Antibody substitutions against a DUF3572 family protein

The target is a DUF3572 family protein from Aureimonas leprariae, possibly a single domain of it, and its residues carry no prefix: MTVLAFPKPSSRAAVSIDEGERLGIDALAFVASRDELVRRFLDVTGLEAGQIRTEAQKPTFLVGVLDFLLANENDVIEFAGVVNRAPREIGPLRNTLAVSVGMPGENYPS

The starting antibody Fv, with heavy (H:) and light (L:) chains each numbered sequentially, is: VH: EVKLLESGGGLVKPGGSLKLSCTASGISIKTIFWSWVRQIPEKRLEWVASIEFANLLVYPDSVAGRFTISRDNVRNILYLQMSSLRSEDTALYYCARGFLRYYWGQGTLVTVSS VL: DIVMTQAAFSNPVTLGTSASISCRSTKSLPESDGFILLYWYLQKPGQSPQLLIYQLSNRASGVPNRFSSSGSGTDFTLRISRVEAEDVGVYYCAQSEEDPYTFGGGTKLEIK

Computed backbone of the complex, before any changes:
């Protein structure tokens, strides 16, 4: 009996979609931990606090949360420290999630 | 590794009160999207409380005014204070984080009976 | 409230064949940003519910590709190809598009 060998997984699989989504939820938790970030985030998005849990179930929204943090160097540096990652890891993780749901990748400074 | 463990269930008479605990390990209880969900004996699942973004506390009409979700960030425990209990509150109560999607506990049974 | 309706039992299936489980909502679940917030859970005997499918058609981590889900509007279907003995349990659909978030009554998968 001949058994077909499965294709070897790509060695470049640095981030799963699930890992990107978990990072997005952690980013939203970080925003929620600072009163000034909450105010800025709600102002920028035009959302009410009560809408956030429904939006947070959508990967496109979670990409937006990561983009909000990535737009401010100090915010992304502090967030990366909270989640025990290098700041330069955040952009690629955002891109993996974004591409998985049909959003464009972005080029982020390290 | 993340674990959620519910406790505090038991037998209680109608009109009584009970406080459930959910002890989290491997994750901080401190911020967003903590929920209680119950499973009624006829297999129906029902959401009953959440801590949302910016500490907004949300309840469906079926329990509003009777149940209170809260947490102790130091002890890493999520709570559900239940009062004015009714027989229809008999259920297995689960805690969950990430809106049920990421972490889901094992449940603690509450029986409301004369 | 959006009511999610499921039949209590599936049509019995032979191991290795396909099963389908239907779910119907009382209100159309919109496609927002390419997502329909419909979920499927499996509760195996003696266990808590576990997520199978999120956002209509995405498999949760560790869920085999023989599980798939499709649908639109008010009608949604979970399909299980090549049913195995370990697939026995109760399958719930759920919506999280609007408050309160609601679950179907569950459909028991029967083998034979």
């Amino acid at each position: 009996m001949t058994v077909l060998a499965f294709p070897k997984p790509s060695s470049r699989a640095a981030v799963s979609i699930d890992e990107g989504e978990r990072l997005g939820i952690d980013a939203l938790a970080f925003v929620a931990s600072r009163d000034e970030l909450v105010r800025r985030f709600l102002d920028v998005t035009g959302l009410e606090a009560g809408q956030i849990r429904t939006e947070a179930q959508k990967p496109t929204f979670l990409v937006g949360v990561l983009d909000f943090l990535l737009a401010n160097e100090n915010d992304v540096i502090e967030f990366a420290g909270v989640v025990n990652r290098a700041p330069r890891e955040i952009g690629p993780l955002r891109n993996t999630l974004a591409v998985s749901v049909g959003m464009p990748g972005e080029n982020y400074p390290s | 590794e993340v674990k959620l463990l519910e406790s505090g269930g038991g037998l209680v008479k109608p009109g009584g009160s009970l406080k459930l605990s959910c002890t989290a390990s491997g994750i901080s209880i401190k911020t967003i999207f903590w929920s209680w969900v119950r499973q009624i004996p006829e297999k129906r699942l029902e959401w009953v409380a959440s801590i949302e973004f910016a500490n907004l506390l949300v309840y469906p009409d079926s329990v509003a005014g009777r149940f209170t979700i809260s947490r102790d960030n130091v002890r890493n425990i999520l709570y559900l204070q239940m009062s004015s209990l009714r027989s229809e509150d008999t259920a297995l109560y689960y805690c969950a984080r990430g809106f049920l999607r990421y972490y889901w506990g094992q449940g603690t049974l509450v029986t409301v009976s004369s | 409230d959006i009511v999610m309706t499921q039949a209590a039992f599936s049509n019995p299936v032979t191991l290795g064949t396909s099963a389908s489980i239907s779910c119907r909502s009382t209100k159309s679940l919109p496609e927002s940003d390419g997502f329909i917030l419909l979920y499927w859970y499996l509760q195996k005997p003696g266990q808590s519910p576990q997520l199978l499918i999120y956002q209509l058609s995405n498999r949760a981590s560790g869920v085999p590709n023989r599980f798939s889900s499709s649908g639109s509007g008010t009608d949604f279907t979970l399909r299980i190809s090549r049913v195995e003995a370990e697939d026995v349990g109760v399958y719930y659909c759920a919506q999280s598009e609007e408050d309160p978030y609601t679950f179907g009554g569950g459909t028991k998968l029967e083998i034979k």

Every structure and binding outcome here is a computer model's prediction, and none has been measured.

1. What happens with H:T31S and H:Y102S? H:T31 grazes A29, while H:Y102 rests against R22. By the model, this candidate is about as likely to bind as the starting design, which remains the template. H:S31 brushes I25, D26 and A29, and H:S102 makes no lasting contact. H:L100 now meets Q57, and H:R101 forms a salt bridge with D18 while nearing the like charge of R22. These gains and losses may cancel.

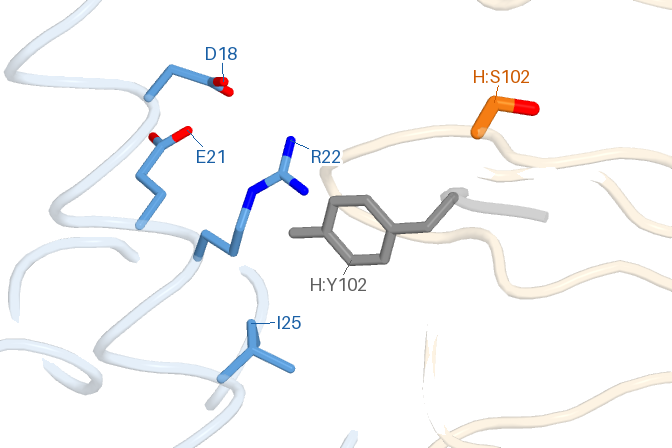
H:Y102S is shown with D18, E21, R22 and I25, with the old side chain gray, the new one orange and target residues blue. In every panel, a dashed line is a polar contact in that particular model; the text goes by what most predictions agree on, which may be fewer bonds.

2. How does the template respond to H:Y102F with L:F35N? H:Y102 lies against R22, and L:F35 covers P59, T60 and V101. Predicted binding becomes less likely, and the template stays. The model cannot place this candidate reliably, so its contacts are unknown. A polar asparagine may suit that largely nonpolar patch poorly, but the two substitutions cannot be separated.

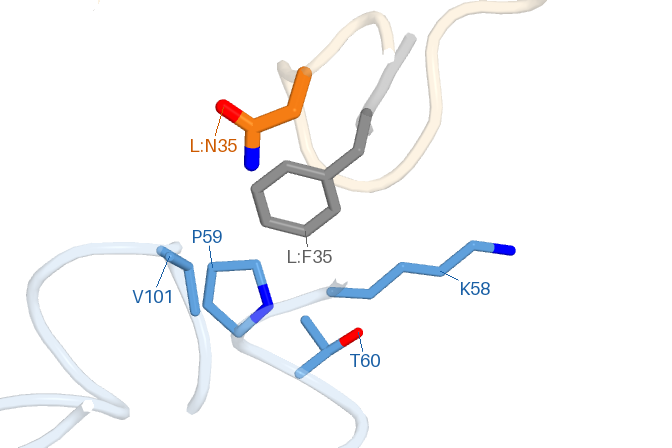
L:F35N is shown with K58, P59, T60 and V101.

3. What comes of H:K30N and H:G98L, where neither original residue keeps contact with the target? The model finds this candidate more likely to bind, and it becomes the template. Neither new residue engages the target either. Elsewhere, H:L100 settles against I25 and H:R101 approaches R22, while H:I32 leaves A29 and L:F35 leaves T60. The contacts do not explain the gain, though replacing a flexible glycine might steady CDR-H3.

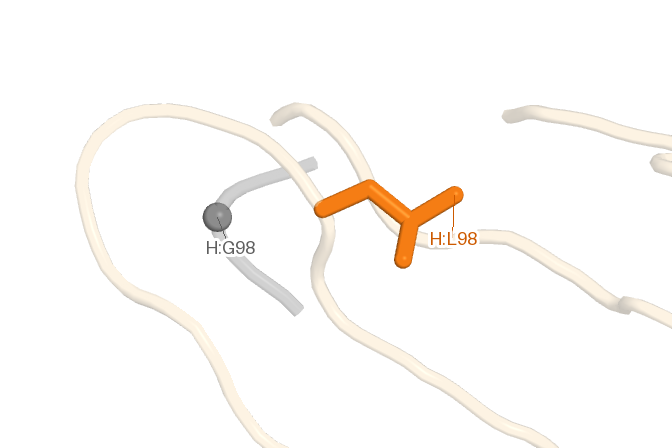
H:G98L is shown with the old binder overlaid on the new pose and no target residue near enough to draw.

4. What about H:I32W with H:R101D? H:I32 touches L28, and H:R101 lies along I25 and the similarly charged R22. The pair makes binding less likely in the model and is dropped. H:W32 reaches L28, A32 and I52, and H:D101 forms a salt bridge with R22. However, the pose shifts: H:T31 gains A29, but H:F33 loses L28 and H:F53 loses V31. Attractive new contacts may not repay a disturbed hydrophobic fit.

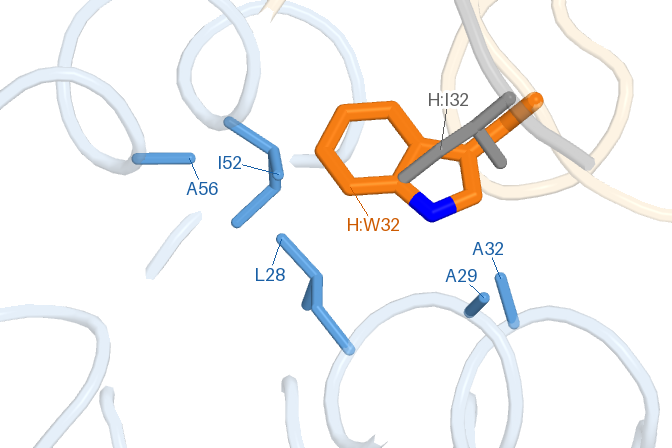
H:I32W is shown with L28, A29, A32, I52 and A56.

5. Where do H:F53V and H:F99L lead? H:F53, in CDR-H2, nestles among L28, V31, A32, V38, F41, L42 and I52, while H:F99 leans on R53 and Q57. This candidate is less likely to bind, by the model, so the template holds. H:L99 keeps both partners and H:I32 picks up A32, but H:V53 reaches only I52. The likeliest cost is that valine leaves much of a hydrophobic pocket empty.

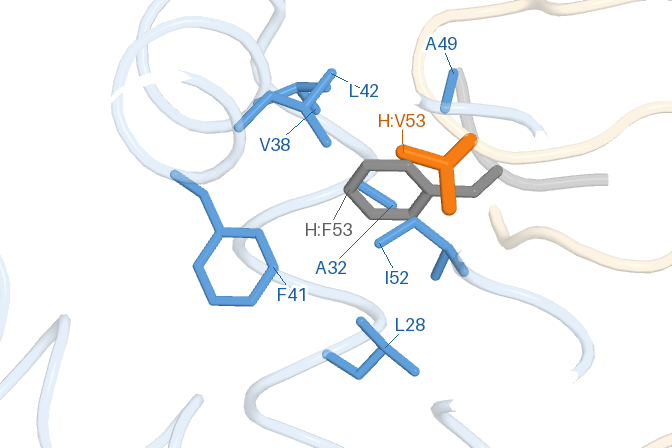
H:F53V is shown with L28, A32, V38, F41, L42, A49 and I52.

6. How does H:F33N fare alongside L:D33L? H:F33 sits against L28, I52, R53 and A56, whereas L:D33 only skims T60. The predicted chance of binding falls sharply, and neither substitution is kept. No dependable arrangement of the complex emerges. Trading a well-packed aromatic ring for a small amide plausibly does the harm, although the light-chain change may contribute.

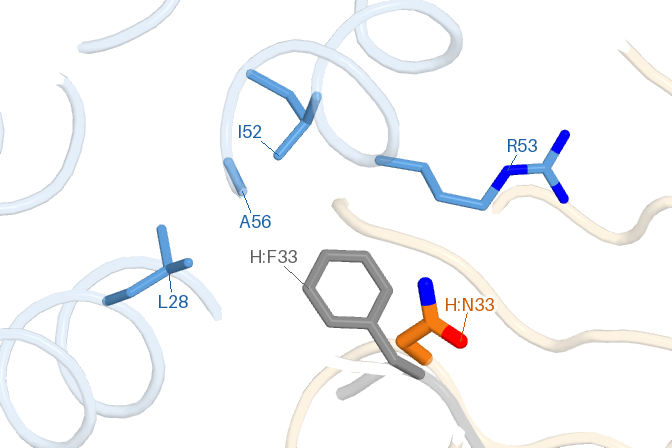
H:F33N is shown with L28, I52, R53 and A56.

7. What follows from H:T31M and L:S96D? H:T31 has no lasting partner in this template, and L:S96, in CDR-L3, hydrogen-bonds to Q57. Binding is more likely by the model, and both substitutions enter the template. H:M31 lightly touches I25, D26 and A29. L:D96 keeps the bond to Q57 and adds a salt bridge with R53. A carboxylate suits that arginine, though either substitution could account for the gain.

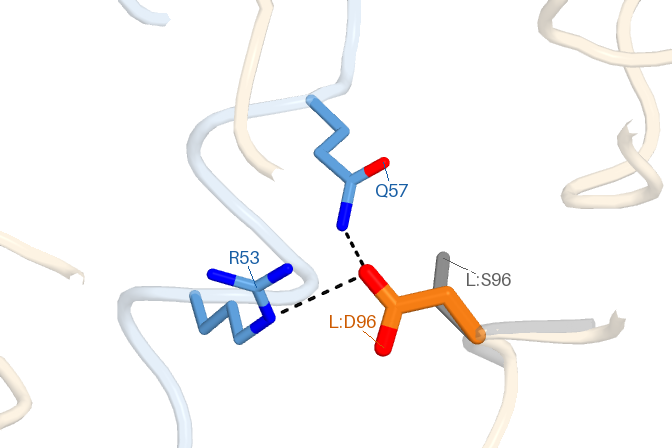
L:S96D is shown with R53 and Q57.

8. Suppose we make H:M31N and L:D96S? H:M31 brushes I25, D26 and A29, and L:D96 links R53 and Q57. The model sees little change in the likelihood of binding, and the template is retained. H:N31 brushes the same residues, while L:S96 makes a backbone hydrogen bond with R53. H:F99 loses L28, and L:S32 loses its bond to K58. The salt bridge from L:D96 therefore seems dispensable, at least alongside H:N31.

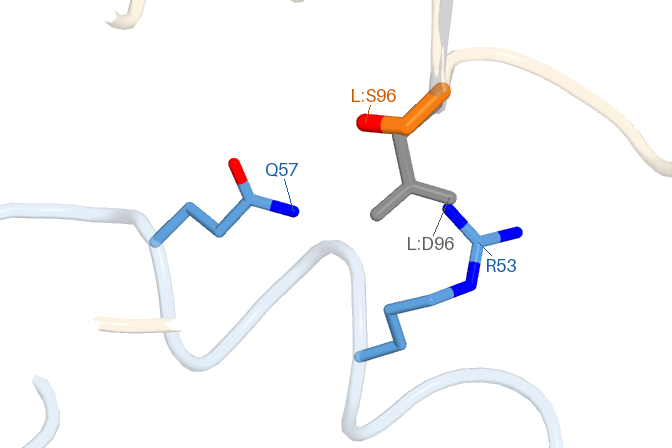
L:D96S is shown with R53 and Q57.

9. What do H:I32W and L:D96Y do together? H:I32 rests on L28 and A29, and L:D96 pairs with R53 and bonds to Q57. The candidate is far less likely to bind in the model and is set aside. H:W32 keeps only A29, and L:Y96 finds no steady partner. H:F99 loses L28 and A56, H:L100 trades L62 for A56, and L:Q55 gains a bond to Q57. The large rings may fit poorly where smaller side chains served.

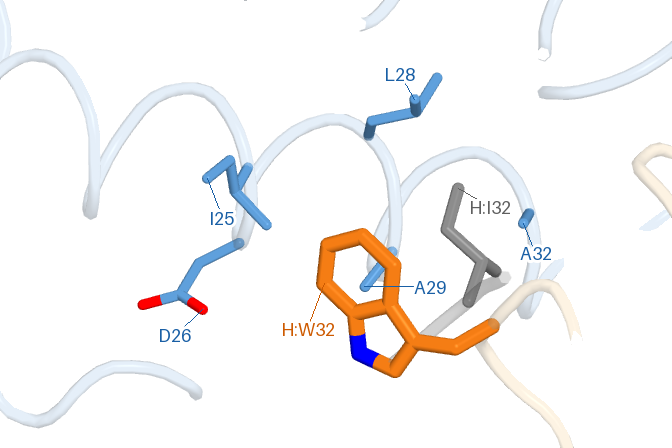
H:I32W is shown with I25, D26, L28, A29 and A32.

10. What is the effect of H:F33V with H:F99Y? H:F33 contacts I52 and R53, while H:F99 spans L28, R53, A56 and Q57. By the model, binding grows less likely, leaving the template unchanged. H:V33 holds only R53. H:Y99 gives up L28, keeps its other partners and hydrogen-bonds to the backbone of I52 and R53. The added polar bonds apparently do not replace the lost hydrophobic packing.

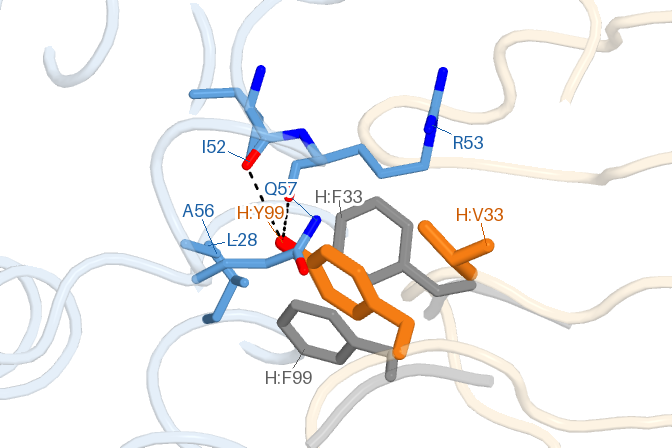
H:F99Y and H:F33V are shown with L28, I52, R53, A56 and Q57.

11. How do H:I32L and H:F99L compare with the template? H:I32 meets L28 and A29, and H:F99 touches L28, R53, A56 and Q57. This candidate takes over as the template, being more likely to bind by the model. H:L32 extends to A32 as well. H:L99 keeps R53 and Q57, while H:L100 moves from L62 to A56. Leucine's different branching may fit the helix surface better, though neither substitution is tested alone.

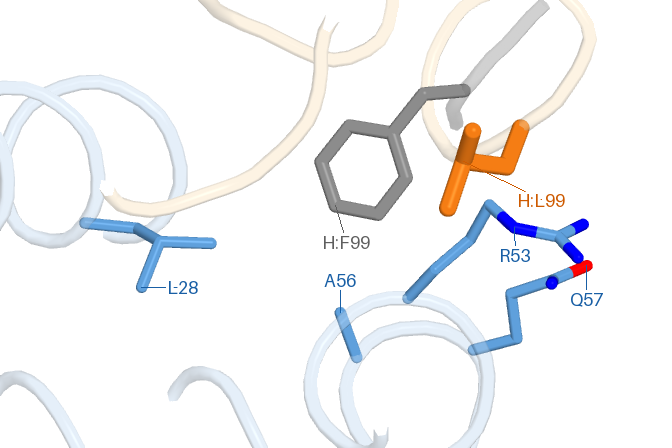
H:F99L is shown with L28, R53, A56 and Q57.

12. What results from H:R97M and L:Y101E? H:R97 just grazes I25, and L:Y101 is now only in faint contact with R53. The model rates binding much less likely, and the template stands. H:M97 has no steady contact, and L:E101 only skims R53. The pose shifts, bringing H:L98 to R53 and moving H:L99 from R53 to I25. H:L100 loses A56, and H:R101 loses its bond to the D18 backbone. The original residues may support the loops more than they grip the target.

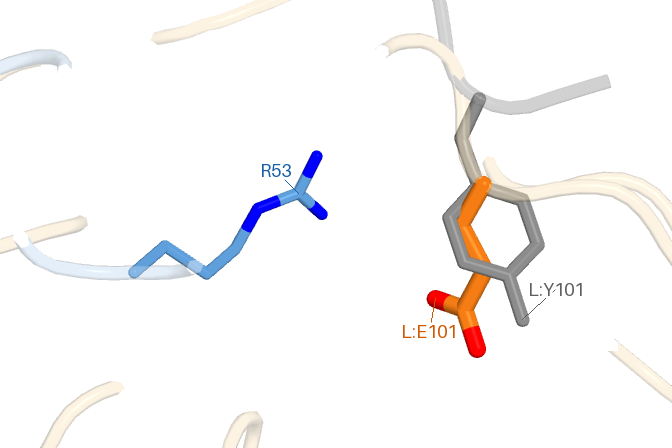
L:Y101E is shown with R53.

13. What happens with L:F35V and L:Y39S? L:F35 lies on P59, and L:Y39 hydrogen-bonds to Q57. The prediction is that binding becomes more likely, and both are carried into the template. L:V35 still touches P59, L:S39 loses the bond to Q57, and L:D33 now presses against K58. Smaller side chains may let CDR-L1 settle closer to this target loop, although the contacts only partly explain the gain.

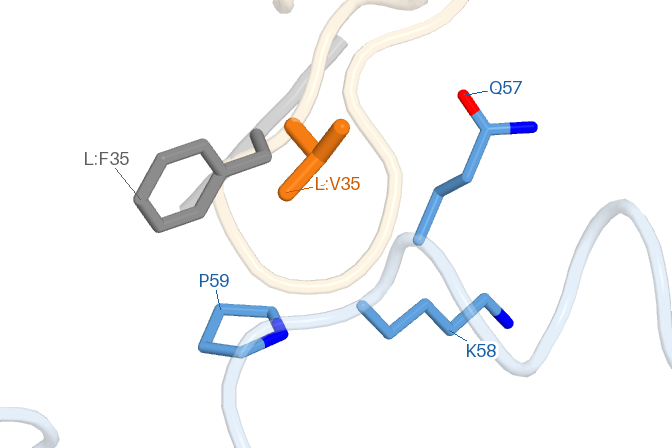
L:F35V is shown with Q57, K58 and P59.

14. How does H:F53V behave with L:D33Y? H:F53 fills the pocket of L28, V31, A32, V38, L42, A49 and I52, and L:D33 lies against K58, forming a salt bridge. The modelled likelihood of binding drops, so we keep the template. H:V53 reaches just A32 and I52, and L:Y33 touches K58 without pairing with its charge. Both the emptier pocket and the missing salt bridge could contribute.

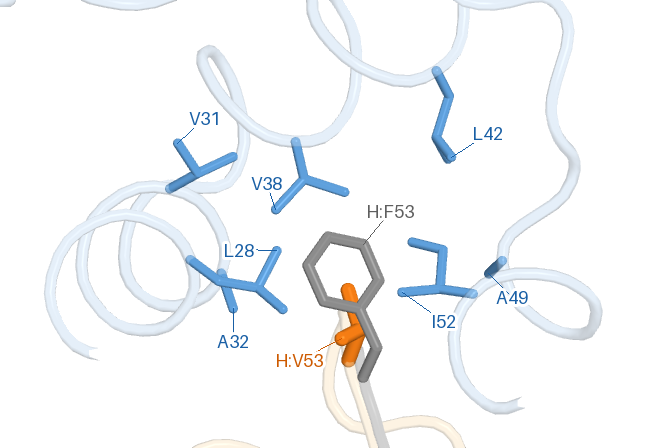
H:F53V is shown with L28, V31, A32, V38, L42, A49 and I52.

15. What should we expect of H:L99Y and H:Y102E? H:L99 rests against R53 and Q57, and H:Y102 grazes Q57. The candidate is far less likely to bind, by the model, and is discarded. H:Y99 leaves R53 for I25, A56 and Q57, bonding to the A56 backbone, while H:E102 has no lasting partner. H:F53 gains F41 and H:L56 gains A49, but H:L100 loses A56, and H:R101 parts from E21 and R22. A rearranged CDR-H3, missing its salt bridge to E21, is a plausible cause.

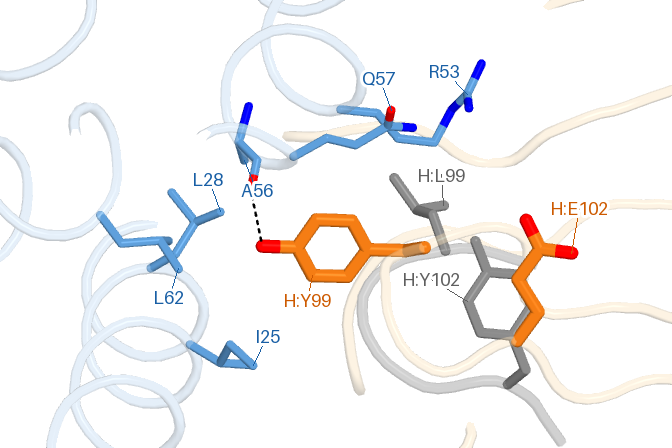
H:L99Y and H:Y102E are shown with I25, L28, R53, A56, Q57 and L62.

16. And if H:F53V is paired with L:D33E? Again H:F53 occupies the hydrophobic pocket, and L:D33 pairs with K58. The model judges binding about equally likely, and the template stays. H:V53 again holds only A32 and I52. L:E33 lacks the salt bridge but stretches along K58, P59 and T60, hydrogen-bonding to both the side chain and backbone of T60. That longer reach may offset the lost packing, so the pocket appears helpful without being indispensable.

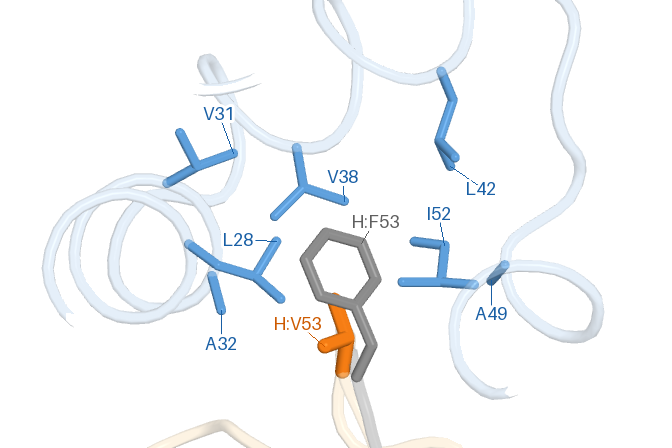
H:F53V is shown with L28, V31, A32, V38, L42, A49 and I52.

17. What comes of H:R101S with H:Y102G? H:R101 forms salt bridges with D18 and E21 and lies against I25, close to R22, while H:Y102 skims Q57. Binding is much less likely in the model, and the template is kept. Neither new residue holds the target. H:L99 slides from R53 to I25, H:L100 loses A56, and L:D33 exchanges its salt bridge with K58 for contact with T60. Since H:Y102S was tolerated earlier, losing the arginine is the likelier cause, though glycine may also loosen the loop.

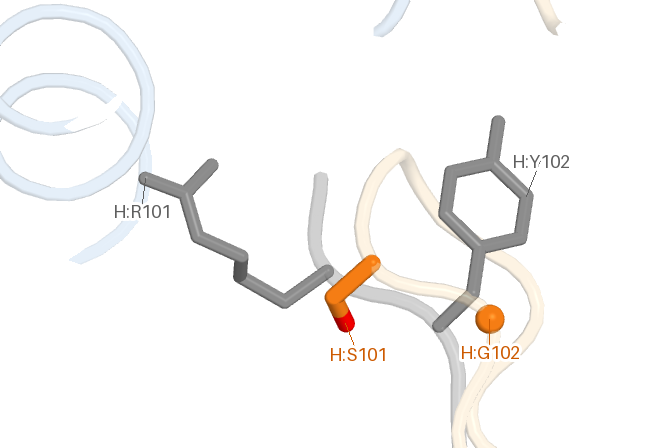
H:R101S and H:Y102G are shown with the old binder overlaid on the new pose and no target residue near enough to draw.

The best design is candidate 13, which carries H:K30N, H:T31M, H:I32L, H:G98L, H:F99L, L:F35V, L:Y39S and L:S96D. The model is confident in its interface and finds it far more likely to bind than the starting design.

Its sequence is: VH: EVKLLESGGGLVKPGGSLKLSCTASGISINMLFWSWVRQIPEKRLEWVASIEFANLLVYPDSVAGRFTISRDNVRNILYLQMSSLRSEDTALYYCARLLLRYYWGQGTLVTVSS VL: DIVMTQAAFSNPVTLGTSASISCRSTKSLPESDGVILLSWYLQKPGQSPQLLIYQLSNRASGVPNRFSSSGSGTDFTLRISRVEAEDVGVYYCAQDEEDPYTFGGGTKLEIK

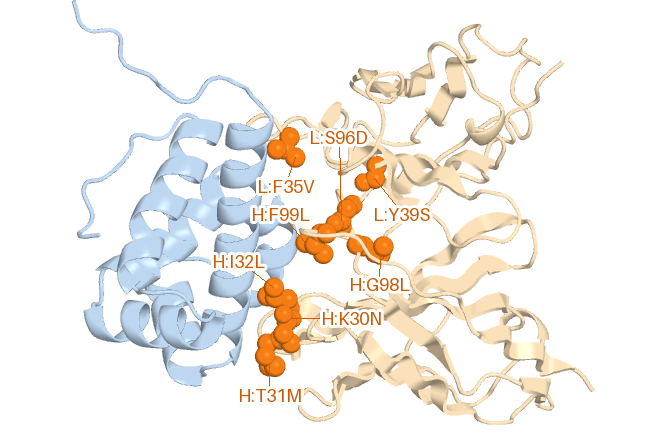
The whole final complex is shown with the target pale blue, the binder pale orange and side chains that differ from the start as orange spheres.

What does this target want from a binder? The predictions favor hydrophobic side chains against its helices: phenylalanine at H:53 for the pocket around L28, V38, L42 and I52, phenylalanine at H:33 against I52 and R53, and leucines at H:32, H:99 and H:100. They also favor complementary charges, with H:R101 facing D18 and E21, and H:E52, L:D99 and L:D96 around R53, although serine can serve at L:96. Along Q57 to P59, they favor hydrogen bonds from L:S32 and L:Q55, an acid at L:33 and a compact valine at L:35, accompanied by serine at L:39.

Because substitutions come in pairs, the cautions are inferences. The predictions argue against tryptophan at H:32, tyrosine at H:99 or L:96, shrinking H:F33, removing H:R101, and shrinking H:F53 without compensation elsewhere. They also favor leaving H:R97 and L:Y101 in place, since residues with little direct contact may still hold the binding loops in position.